A nanobody against a bacterial YceI-like protein

The starting design is a nanobody (VHH) of 126 residues, and it has no reliably modelled position on its target, a bacterial lipid/polyisoprenoid-binding YceI-like domain-containing protein. All structures and binding effects described here come from computation, not from measurement.

Target sequence: MSATTELQIPAGTWAVDASHTEVGFVARHLMVSKVRGTFREVSGTVEIAEDVTKSTVDVTAQIASVETGSADRDTHLKSGDFFDAETYPTMHFVSTSFDGATLTGDLTIKDVTKPVSFEVDFGGVGQDPWGNTKAGFEATTTVNRKDWGLTWNAAVEGGGVLVSDKITINIDVQLAKQA

Starting nanobody: EVQLVESGGGLVQPGGSLRLSCAASGRTSSLDIMAWFRQAPGQEREFVAGIFLKYGITLYADSVRGRFTNSRDNSKNTLYLQMNSLRAEDTAVYYCAAKEDDYIPNENDLGYWDYWGQGTLVTVSS

The predicted pose of the binder on its target:
């Protein structure tokens, strides 16, 4: 994305296409390997303004939809040690500004809200085989999970920890234009 | 299926040393963690030491840290526990355990462990 790039996306209301959207995260396990997880149930709305820098994003993910490839990890992530999905079933992002490349907004996990900025890459606009207008975006950021109180960990011999504090969030979203 | 067979238990004097072995057989490539537990008479089985097989990273219970060392041979089919500076309270049946997942939120929760050996008795007595 250049600093002067204007997005060529029609103004209007766009909804998240959950079946073609991946909200992914990456953490370090044992300081030596990457663990990847996804939230499979995501919904929300993007309002694209004529001036794209005035566009807004409101997106929710269901915590219970987390998958990491380990049933024990998935169960533990939903427990009170981490997300506490029984009390806090969702996480929520509401944008506050967009400059054409960086999307900033308030990310709420459990009872904590903090500002986060995503680098956004526009993938284009097109039509699916059924004539629906779709747009694709990629977004990435790195956060410290401790900022939301997600502090559980275990020490291992040699001075390491089981799970990294820094989490990379990789989003691959498709939006569908509303009638 | 995985089978675990412990050996090397016996009688040793306080301050002495003993080396336990756990031979794993069967579908051993599926294992991610191996560990030692112990159970003294009238007590619950407790975690002693563990090792993440892929990375060689170890965990130790506080009661044995600095005295016991986990290791494995290059084949990764045999886990060793070197026990030094033995004390009377180390007297127990020692069990080998293994897990097919490298994520373990509480090593003392016996339900996380997929396979168990039959145990080997260690007696520390003057």
């Amino acid at each position: 994305m250049s600093a002067t790039t204007e997005l060529q996306i029609p103004a209007g209301t766009w909804a998240v296409d959950a079946s073609h959207t991946e909200v992914g995260f990456v953490a370090r396990h044992l300081m030596v390997s990457k663990v990847r997880g996804t939230f499979r149930e995501v919904s929300g709305t993007v309002e694209i303004a004529e001036d794209v820098t005035k566009s807004t994003v409101d997106v929710t993910a269901q915590i219970a939809s987390v998958e990491t490839g380990s049933a024990d990890r998935d169960t533990h992530l939903k427990s009170g040690d981490f997300f506490d999905a029984e009390t806090y079933p969702t996480m929520h992002f509401v944008s506050t500004s967009f400059d054409g490349a960086t999307l900033t907004g308030d990310l709420t996990i459990k009872d904590v809200t903090k500002p986060v900025s995503f680098e956004v890459d526009f993938g284009g606009v097109g039509q699916d085989p059924w004539g629906n207008t779709k747009a694709g975006f990629e977004a990435t950021t790195t956060v410290n999970r401790k900022d939301w109180g997600l502090t559980w960990n275990a020490a291992v011999e040699g001075g390491g920890v089981l799970v990294s504090d820094k989490i990379t969030i990789n989003i691959d979203v498709q939006l569908a234009k509303q009638a | 299926e995985v089978q675990l067979v412990e050996s090397g238990g016996g009688l040793v004097q306080p301050g002495g040393s003993l080396r336990l072995s756990c031979a794993a057989s069967g579908r051993t490539s599926s294992l991610d963690i191996m560990a030692w537990f112990r159970q003294a008479p009238g007590q619950e089985r407790e975690f002693v030491a563990g090792i993440f097989l892929k990375y060689g990273i170890t965990l130790y219970a506080d009661s044995v840290r600095g005295r016991f060392t986990n290791s494995r041979d290059n084949s990764k089919n045999t886990l060793y526990l070197q026990m030094n500076s033995l004390r009377a309270e180390d007297t127990a049946v020692y069990y080998c355990a293994a897990k097919e997942d490298d994520y373990i939120p509480n090593e003392n929760d016996l339900g996380y462990w997929d396979y168990w050996g039959q145990g080997t008795l260690v007696t520390v007595s003057s």

Residues are numbered sequentially along each chain, not by an antibody convention. Every edit is made in the binder, and each step is built on and compared with the running best, initially the starting design.

1. The edit p.Lys99Arg exchanges one basic side chain for another in the binder's third complementarity-determining region (CDR3). With the starting pose uncertain, Lys99 has no assignable partner. The predicted consequence of p.Lys99Arg is that binding improves. The complex now has a defined pose, in which Arg99 forms a salt bridge with Asp72 on a target helix. Since lysine is also positive, the advantage probably lies in arginine's reach and its flat guanidinium group, which can offer paired hydrogen bonds to a carboxylate. This design becomes the running best.

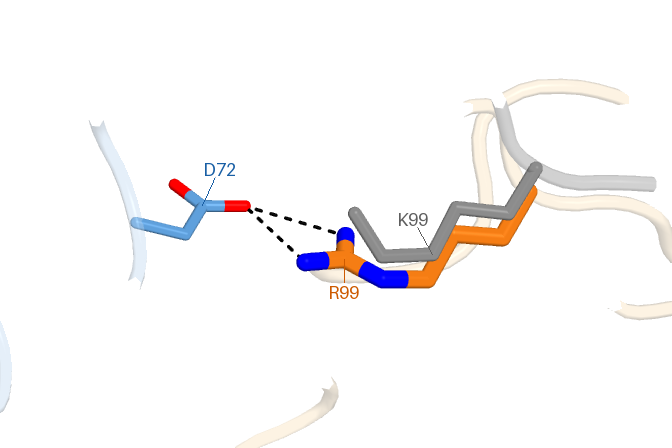
The p.Lys99Arg edit beside target Asp72, with the old side chain gray, the new one orange and target residues blue, as in all the close-ups. Here and below, any dashes link polar atoms that lie close in one sampled model; the text goes by what most predictions agree on, which may be fewer bonds.

2. The edit p.Ile57Met falls in CDR2, where isoleucine rests against the target loop residues Leu30 and Val156. With p.Ile57Met in the binder, predicted binding is about on par with the running best. Methionine touches the same partners, which suggests that this greasy patch accepts a flexible chain as readily as a branched one. The running best keeps Ile57.

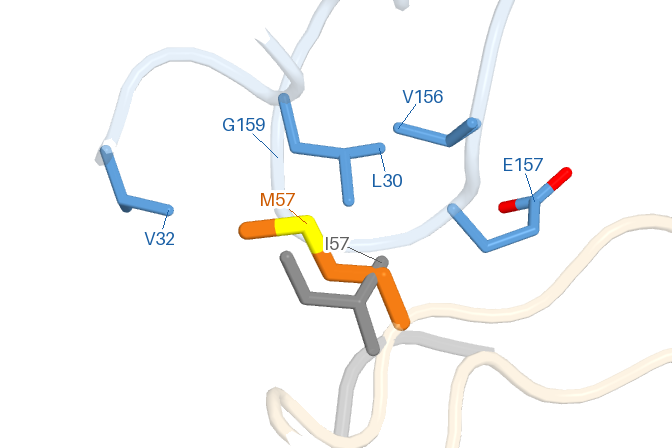
The p.Ile57Met edit among target Leu30, Val32, Val156, Glu157 and Gly159.

3. This step combines p.Ile57Ser/p.Arg99Ser/p.Asp101Glu/p.Tyr103Asn. Ile57 covers target Leu30 and Val156, and Arg99 pairs with target Asp72. Asp101 hydrogen-bonds to target Ser70 while lying near the like charge of Asp72. Tyr103 lies against target His29, Arg73, His76 and Leu162, with a hydrogen bond to His76. In the model, the combination greatly destabilizes the complex. No dependable pose remains. Small polar side chains plausibly forfeit both nonpolar contact and the salt bridge, but the edits cannot be judged separately, and none is kept.

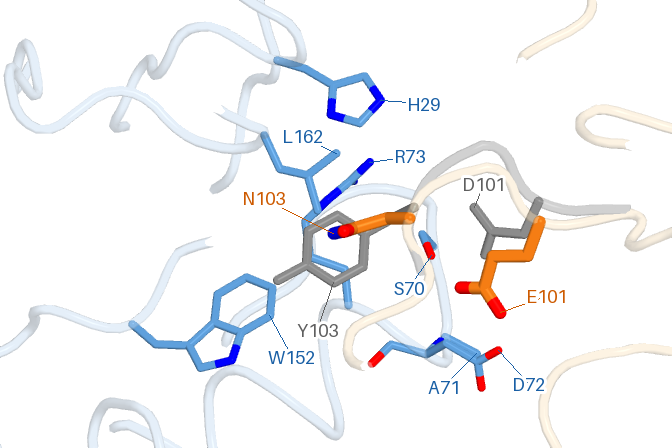
The p.Tyr103Asn and p.Asp101Glu edits, overlaid on the earlier pose, near target His29, Ser70, Asp72, Arg73, Trp152 and Leu162.

4. The edit p.Tyr112Glu replaces a CDR3 ring that leans against target Asp72. The computed outcome of p.Tyr112Glu is a large loss of binding. The variant cannot be placed on the target with confidence. Glutamate removes the aromatic surface and would bring another negative charge close to Asp72, which already has binder Asp101 nearby; either effect could be responsible. Tyr112 stays.

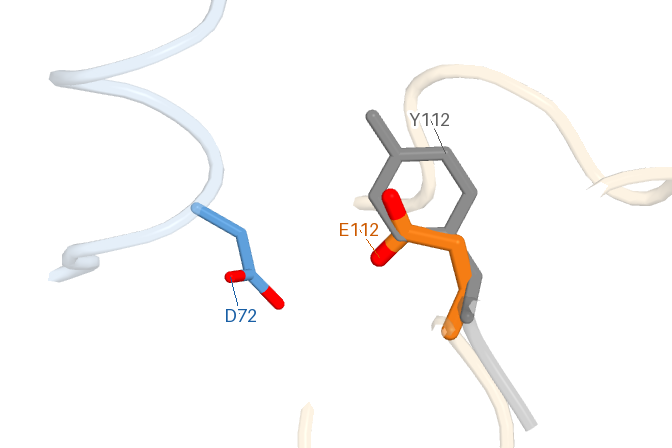
The p.Tyr112Glu edit next to target Asp72.

5. The edit p.Pro105Asp alters a CDR3 proline that sits against His76 on the target helix. With p.Pro105Asp introduced, the predicted affinity falls steeply. The pose becomes uncertain, so no new contacts can be assigned. Proline restricts the backbone and presents a compact nonpolar ring, and the loss of those properties is a likely cause. The edit is discarded.

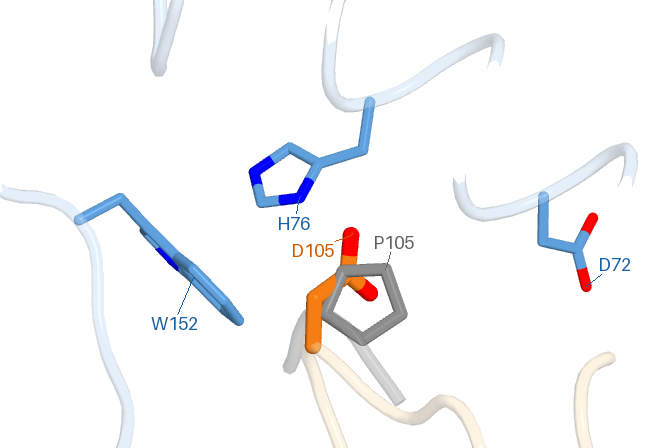
The p.Pro105Asp edit with target Asp72, His76 and Trp152.

6. The edit p.Pro105Ala puts a small, neutral residue in place of the same proline, the neighbor of target His76. In the prediction, p.Pro105Ala appears to impair binding severely. Again there is no trustworthy pose. Because alanine fares badly too, the charge of aspartate is not needed to explain the previous step. Proline itself seems to matter, through its fit against His76, its shaping of CDR3, or both, and it is retained.

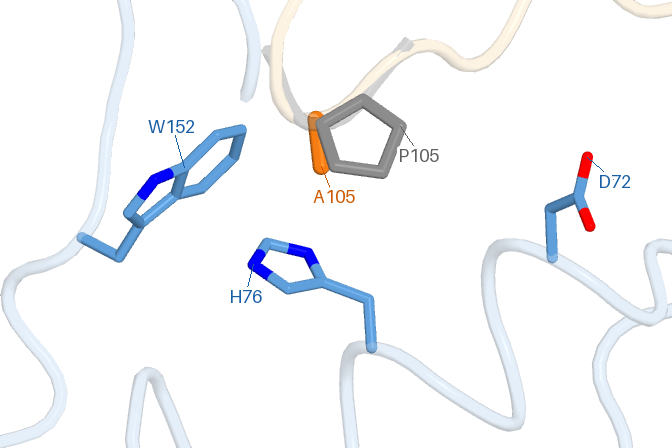
The p.Pro105Ala edit with target Asp72, His76 and Trp152.

7. The pair p.Phe52Tyr/p.Asp101Leu changes both CDR2 and CDR3. Phe52 contacts target Leu30 and Leu162, while Asp101 holds its hydrogen bond to target Ser70, close to Asp72. The predicted consequence of the pair is that binding worsens sharply. The model no longer settles on an arrangement. Leucine would relieve the charge repulsion but cannot make the hydrogen bond, and tyrosine adds a hydroxyl near nonpolar residues. This step alone cannot separate the two, and neither is carried forward from it.

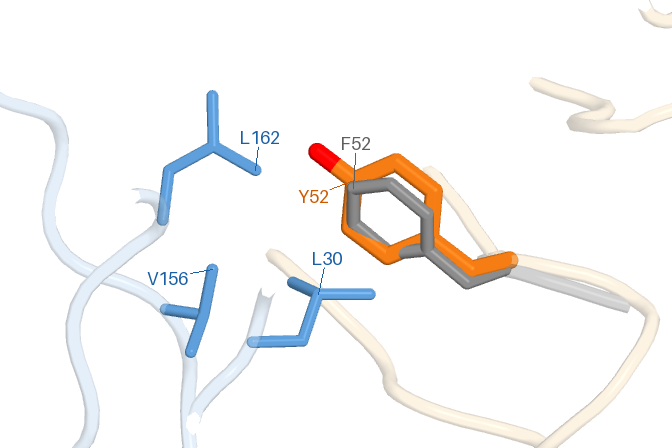
The p.Phe52Tyr edit, overlaid on the earlier pose, beside target Leu30, Val156 and Leu162.

8. In p.Thr58Met/p.Asp101Ser, the CDR2 residue Thr58 shares a backbone-to-backbone hydrogen bond with target Glu157, and Asp101 is the partner of target Ser70. With this pair in the binder, the model indicates a much poorer binder than the running best. Its position on the target is unresolved. A backbone bond need not depend on the side chain, so suspicion leans toward the loss of Asp101, although methionine could also disturb CDR2. Both edits are dropped.

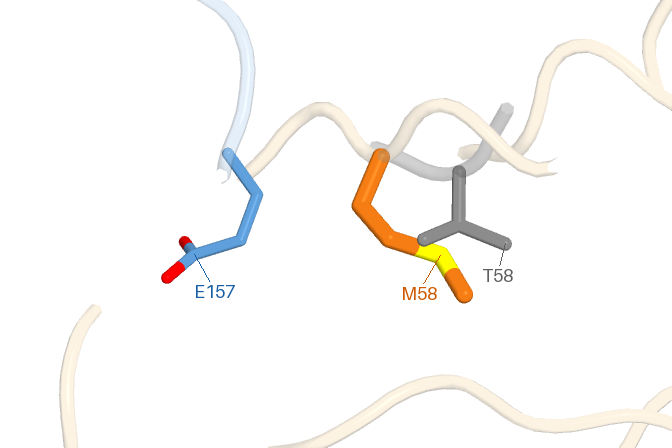
The p.Thr58Met edit beside target Glu157.

9. The edit p.Phe52Arg replaces the CDR2 ring that meets target Leu30 and Leu162. In the computed outcome, p.Phe52Arg destabilizes the complex, though less drastically than the preceding pair. No reliable pose emerges. The leucines offer nothing to compensate a positive charge, so arginine is probably a poor substitute for an aromatic face here. Phe52 remains.

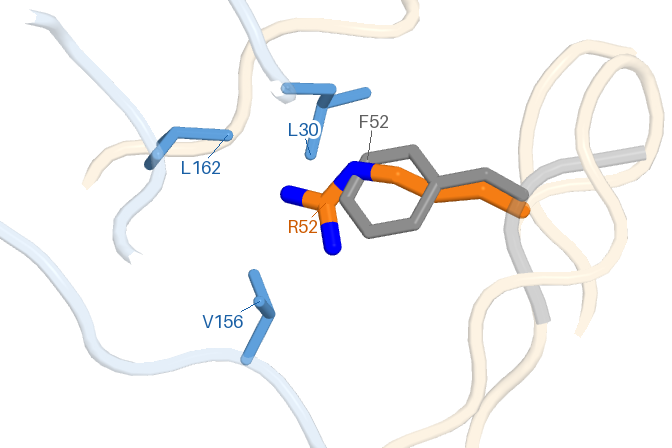
The p.Phe52Arg edit beside target Leu30, Val156 and Leu162.

10. This step introduces p.Tyr55Met/p.Arg99Gly. Tyr55, in CDR2, lies along target Leu30 and Val32 and hydrogen-bonds to Ser33 on a target strand; Arg99 supplies the salt bridge to target Asp72. The predicted outcome of the pair is a major loss of binding. The binder has no well-defined placement. Glycine removes the side chain that first gave a defined pose, which may be explanation enough, but methionine also gives up the hydroxyl available to Ser33. The running best is unchanged.

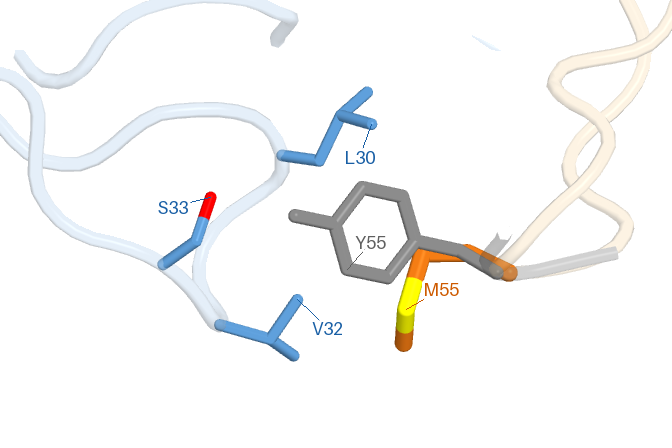
The p.Tyr55Met edit with target Leu30, Val32 and Ser33.

11. The pair p.Phe52Leu/p.Tyr112Phe affects the ring against target Leu30 and Leu162 and the ring against target Asp72. With these edits introduced, the modelled affinity drops a long way. The pose is too uncertain to yield contacts. Both substitutions are conservative, and the earlier contacts do not readily explain so large an effect. The aromatic shape at 52 or the hydroxyl at 112 may matter, and both original residues stay.

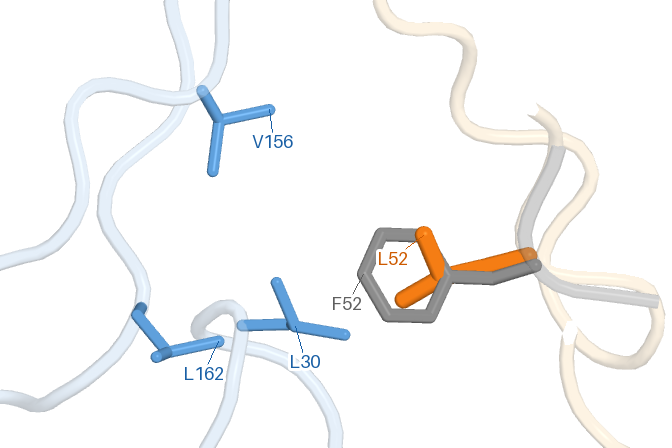
The p.Phe52Leu edit beside target Leu30, Val156 and Leu162.

12. Both edits of p.Phe52Tyr/p.Thr58His lie in CDR2, where Phe52 touches target Leu30 and Leu162 and Thr58 makes its backbone bond with target Glu157. By prediction, the pair appears to improve binding. Tyr52 keeps the contact with Leu30 but not with Leu162. His58 preserves the backbone bond and also rests against Glu157, a plausible source of the gain, though neither edit is isolated. Tyrosine is evidently acceptable at 52 in this setting, which points to p.Asp101Leu as the likelier liability in step 7. Both edits enter the running best.

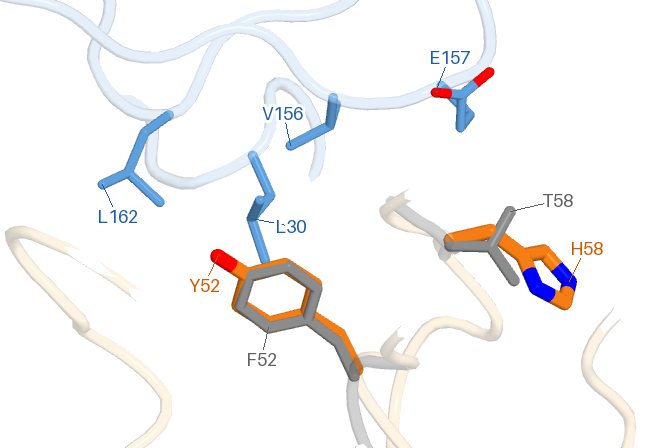
The p.Phe52Tyr and p.Thr58His edits with target Leu30, Val156, Glu157 and Leu162.

13. This step joins p.Tyr52His/p.Tyr55Trp/p.Leu59Ser/p.Asp101Tyr. Tyr52 touches target Leu30, and Tyr55 lies against target Leu30, Val32 and Ser33, hydrogen-bonding to the last. Leu59 meets target Val156, and Asp101 bonds to target Ser70. The computed consequence is that binding worsens greatly. No credible pose is found. Histidine and serine would offer less nonpolar surface, while tryptophan and tyrosine might crowd polar contacts; the contributions cannot be disentangled. The whole set is left behind.

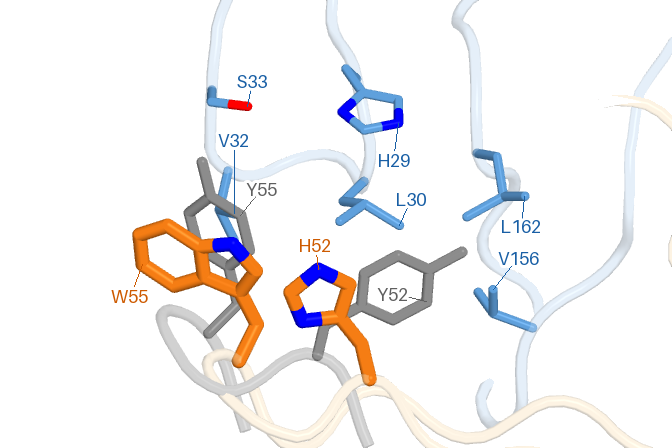
The p.Tyr55Trp and p.Tyr52His edits among target His29, Leu30, Val32, Ser33, Val156 and Leu162.

14. The edits are p.Tyr55Glu/p.Ile57Tyr/p.Asp102Asn/p.Tyr103Trp. Tyr55 engages target Leu30, Val32 and Ser33, and Ile57 covers target Leu30 and Val156. Asp102, in CDR3, lies against target His29 with both a backbone and a side-chain hydrogen bond. Tyr103 contacts target His29, Arg73, His76 and Leu162. With this set in the binder, the prediction is for a better binder than the running best. Glu55 keeps the Ser33 hydrogen bond and still touches Leu30 and Val32, so a ring is not essential there. Tyr57 adds target Met31 to its partners. Asn102 stays against His29, with only the backbone bond remaining. Trp103 hydrogen-bonds to His76 and nestles among target His29, Val35, Arg73, Phe82, Trp152 and Val163, leaving Leu162. Fuller burial of the larger rings at 57 and 103 is a reasonable explanation, but the credit belongs to the set, which is carried forward whole.

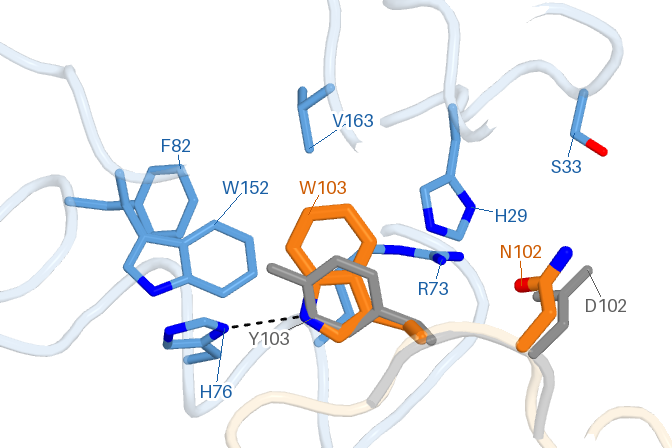
The p.Tyr103Trp and p.Asp102Asn edits among target His29, Ser33, Arg73, His76, Phe82, Trp152 and Val163.

15. This step applies p.Tyr57Asn/p.Arg99Pro/p.Trp103Phe/p.Pro105Leu. Tyr57 spans target Leu30, Met31 and Val156, and Arg99 pairs with target Asp72. Trp103 occupies the largely hydrophobic site by target Phe82 and Trp152, bonding to His76, which Pro105 also touches. In the model, these edits severely destabilize the complex. The pose is again indeterminate. Proline cannot form the salt bridge, phenylalanine lacks the indole's hydrogen-bond donor, asparagine covers less surface, and replacing Pro105 is already costly on its own. Any of these might contribute, and none is adopted.

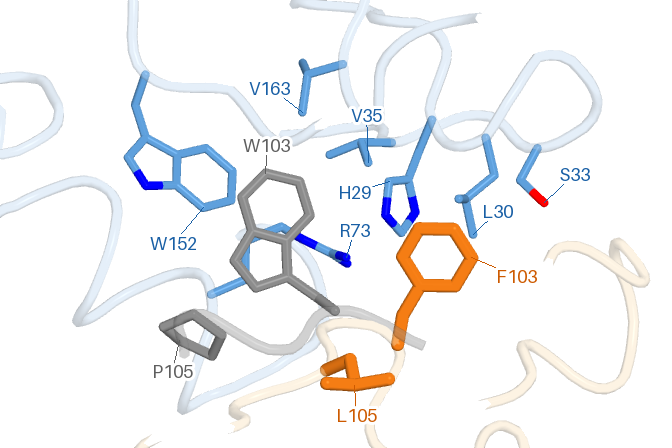
The p.Trp103Phe and p.Pro105Leu edits, overlaid on the earlier pose, near target His29, Val35, Arg73, Trp152 and Val163.

The best design overall is that of step 14, carrying p.Phe52Tyr/p.Tyr55Glu/p.Ile57Tyr/p.Thr58His/p.Lys99Arg/p.Asp102Asn/p.Tyr103Trp. It is predicted to bind far better than the start, although its interface is modelled with only moderate confidence.

Final nanobody: EVQLVESGGGLVQPGGSLRLSCAASGRTSSLDIMAWFRQAPGQEREFVAGIYLKEGYHLYADSVRGRFTNSRDNSKNTLYLQMNSLRAEDTAVYYCAAREDNWIPNENDLGYWDYWGQGTLVTVSS

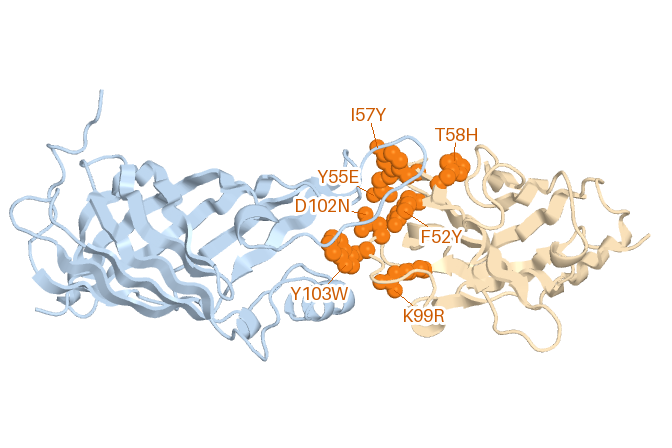
The whole final complex, with the target pale blue, the binder pale orange and the side chains that differ from the start as orange spheres.

Against this target, the predictions favor a CDR3 that engages the helical residues and their surroundings. The best-supported choices, each tested by single edits, are arginine at 99 for target Asp72, proline at 105 against target His76, and tyrosine rather than glutamate at 112. Position 103 suits a large aromatic residue that can hydrogen-bond to His76, with tryptophan reaching target Phe82 and Trp152, while Asn102 holds target His29 through a backbone bond. Asp101 seems worth keeping for target Ser70 despite the nearby like charge, although its replacements all come with other edits.

In CDR2, the predictions favor nonpolar or aromatic cover for the target's loops: Tyr52 on Leu30 and, in the final model, Leu162 again; Tyr57 on Leu30, Met31 and Val156; and Leu59 on Val156. Position 55 appears to suit a hydrogen-bond partner for target Ser33. Target Glu157 is held by the backbone bond and contact of His58, together with framework Tyr60 and a salt bridge from framework Arg65. The models disfavor arginine at 52, an acid at 112, replacement of Pro105, and combinations that remove Arg99 or Asp101.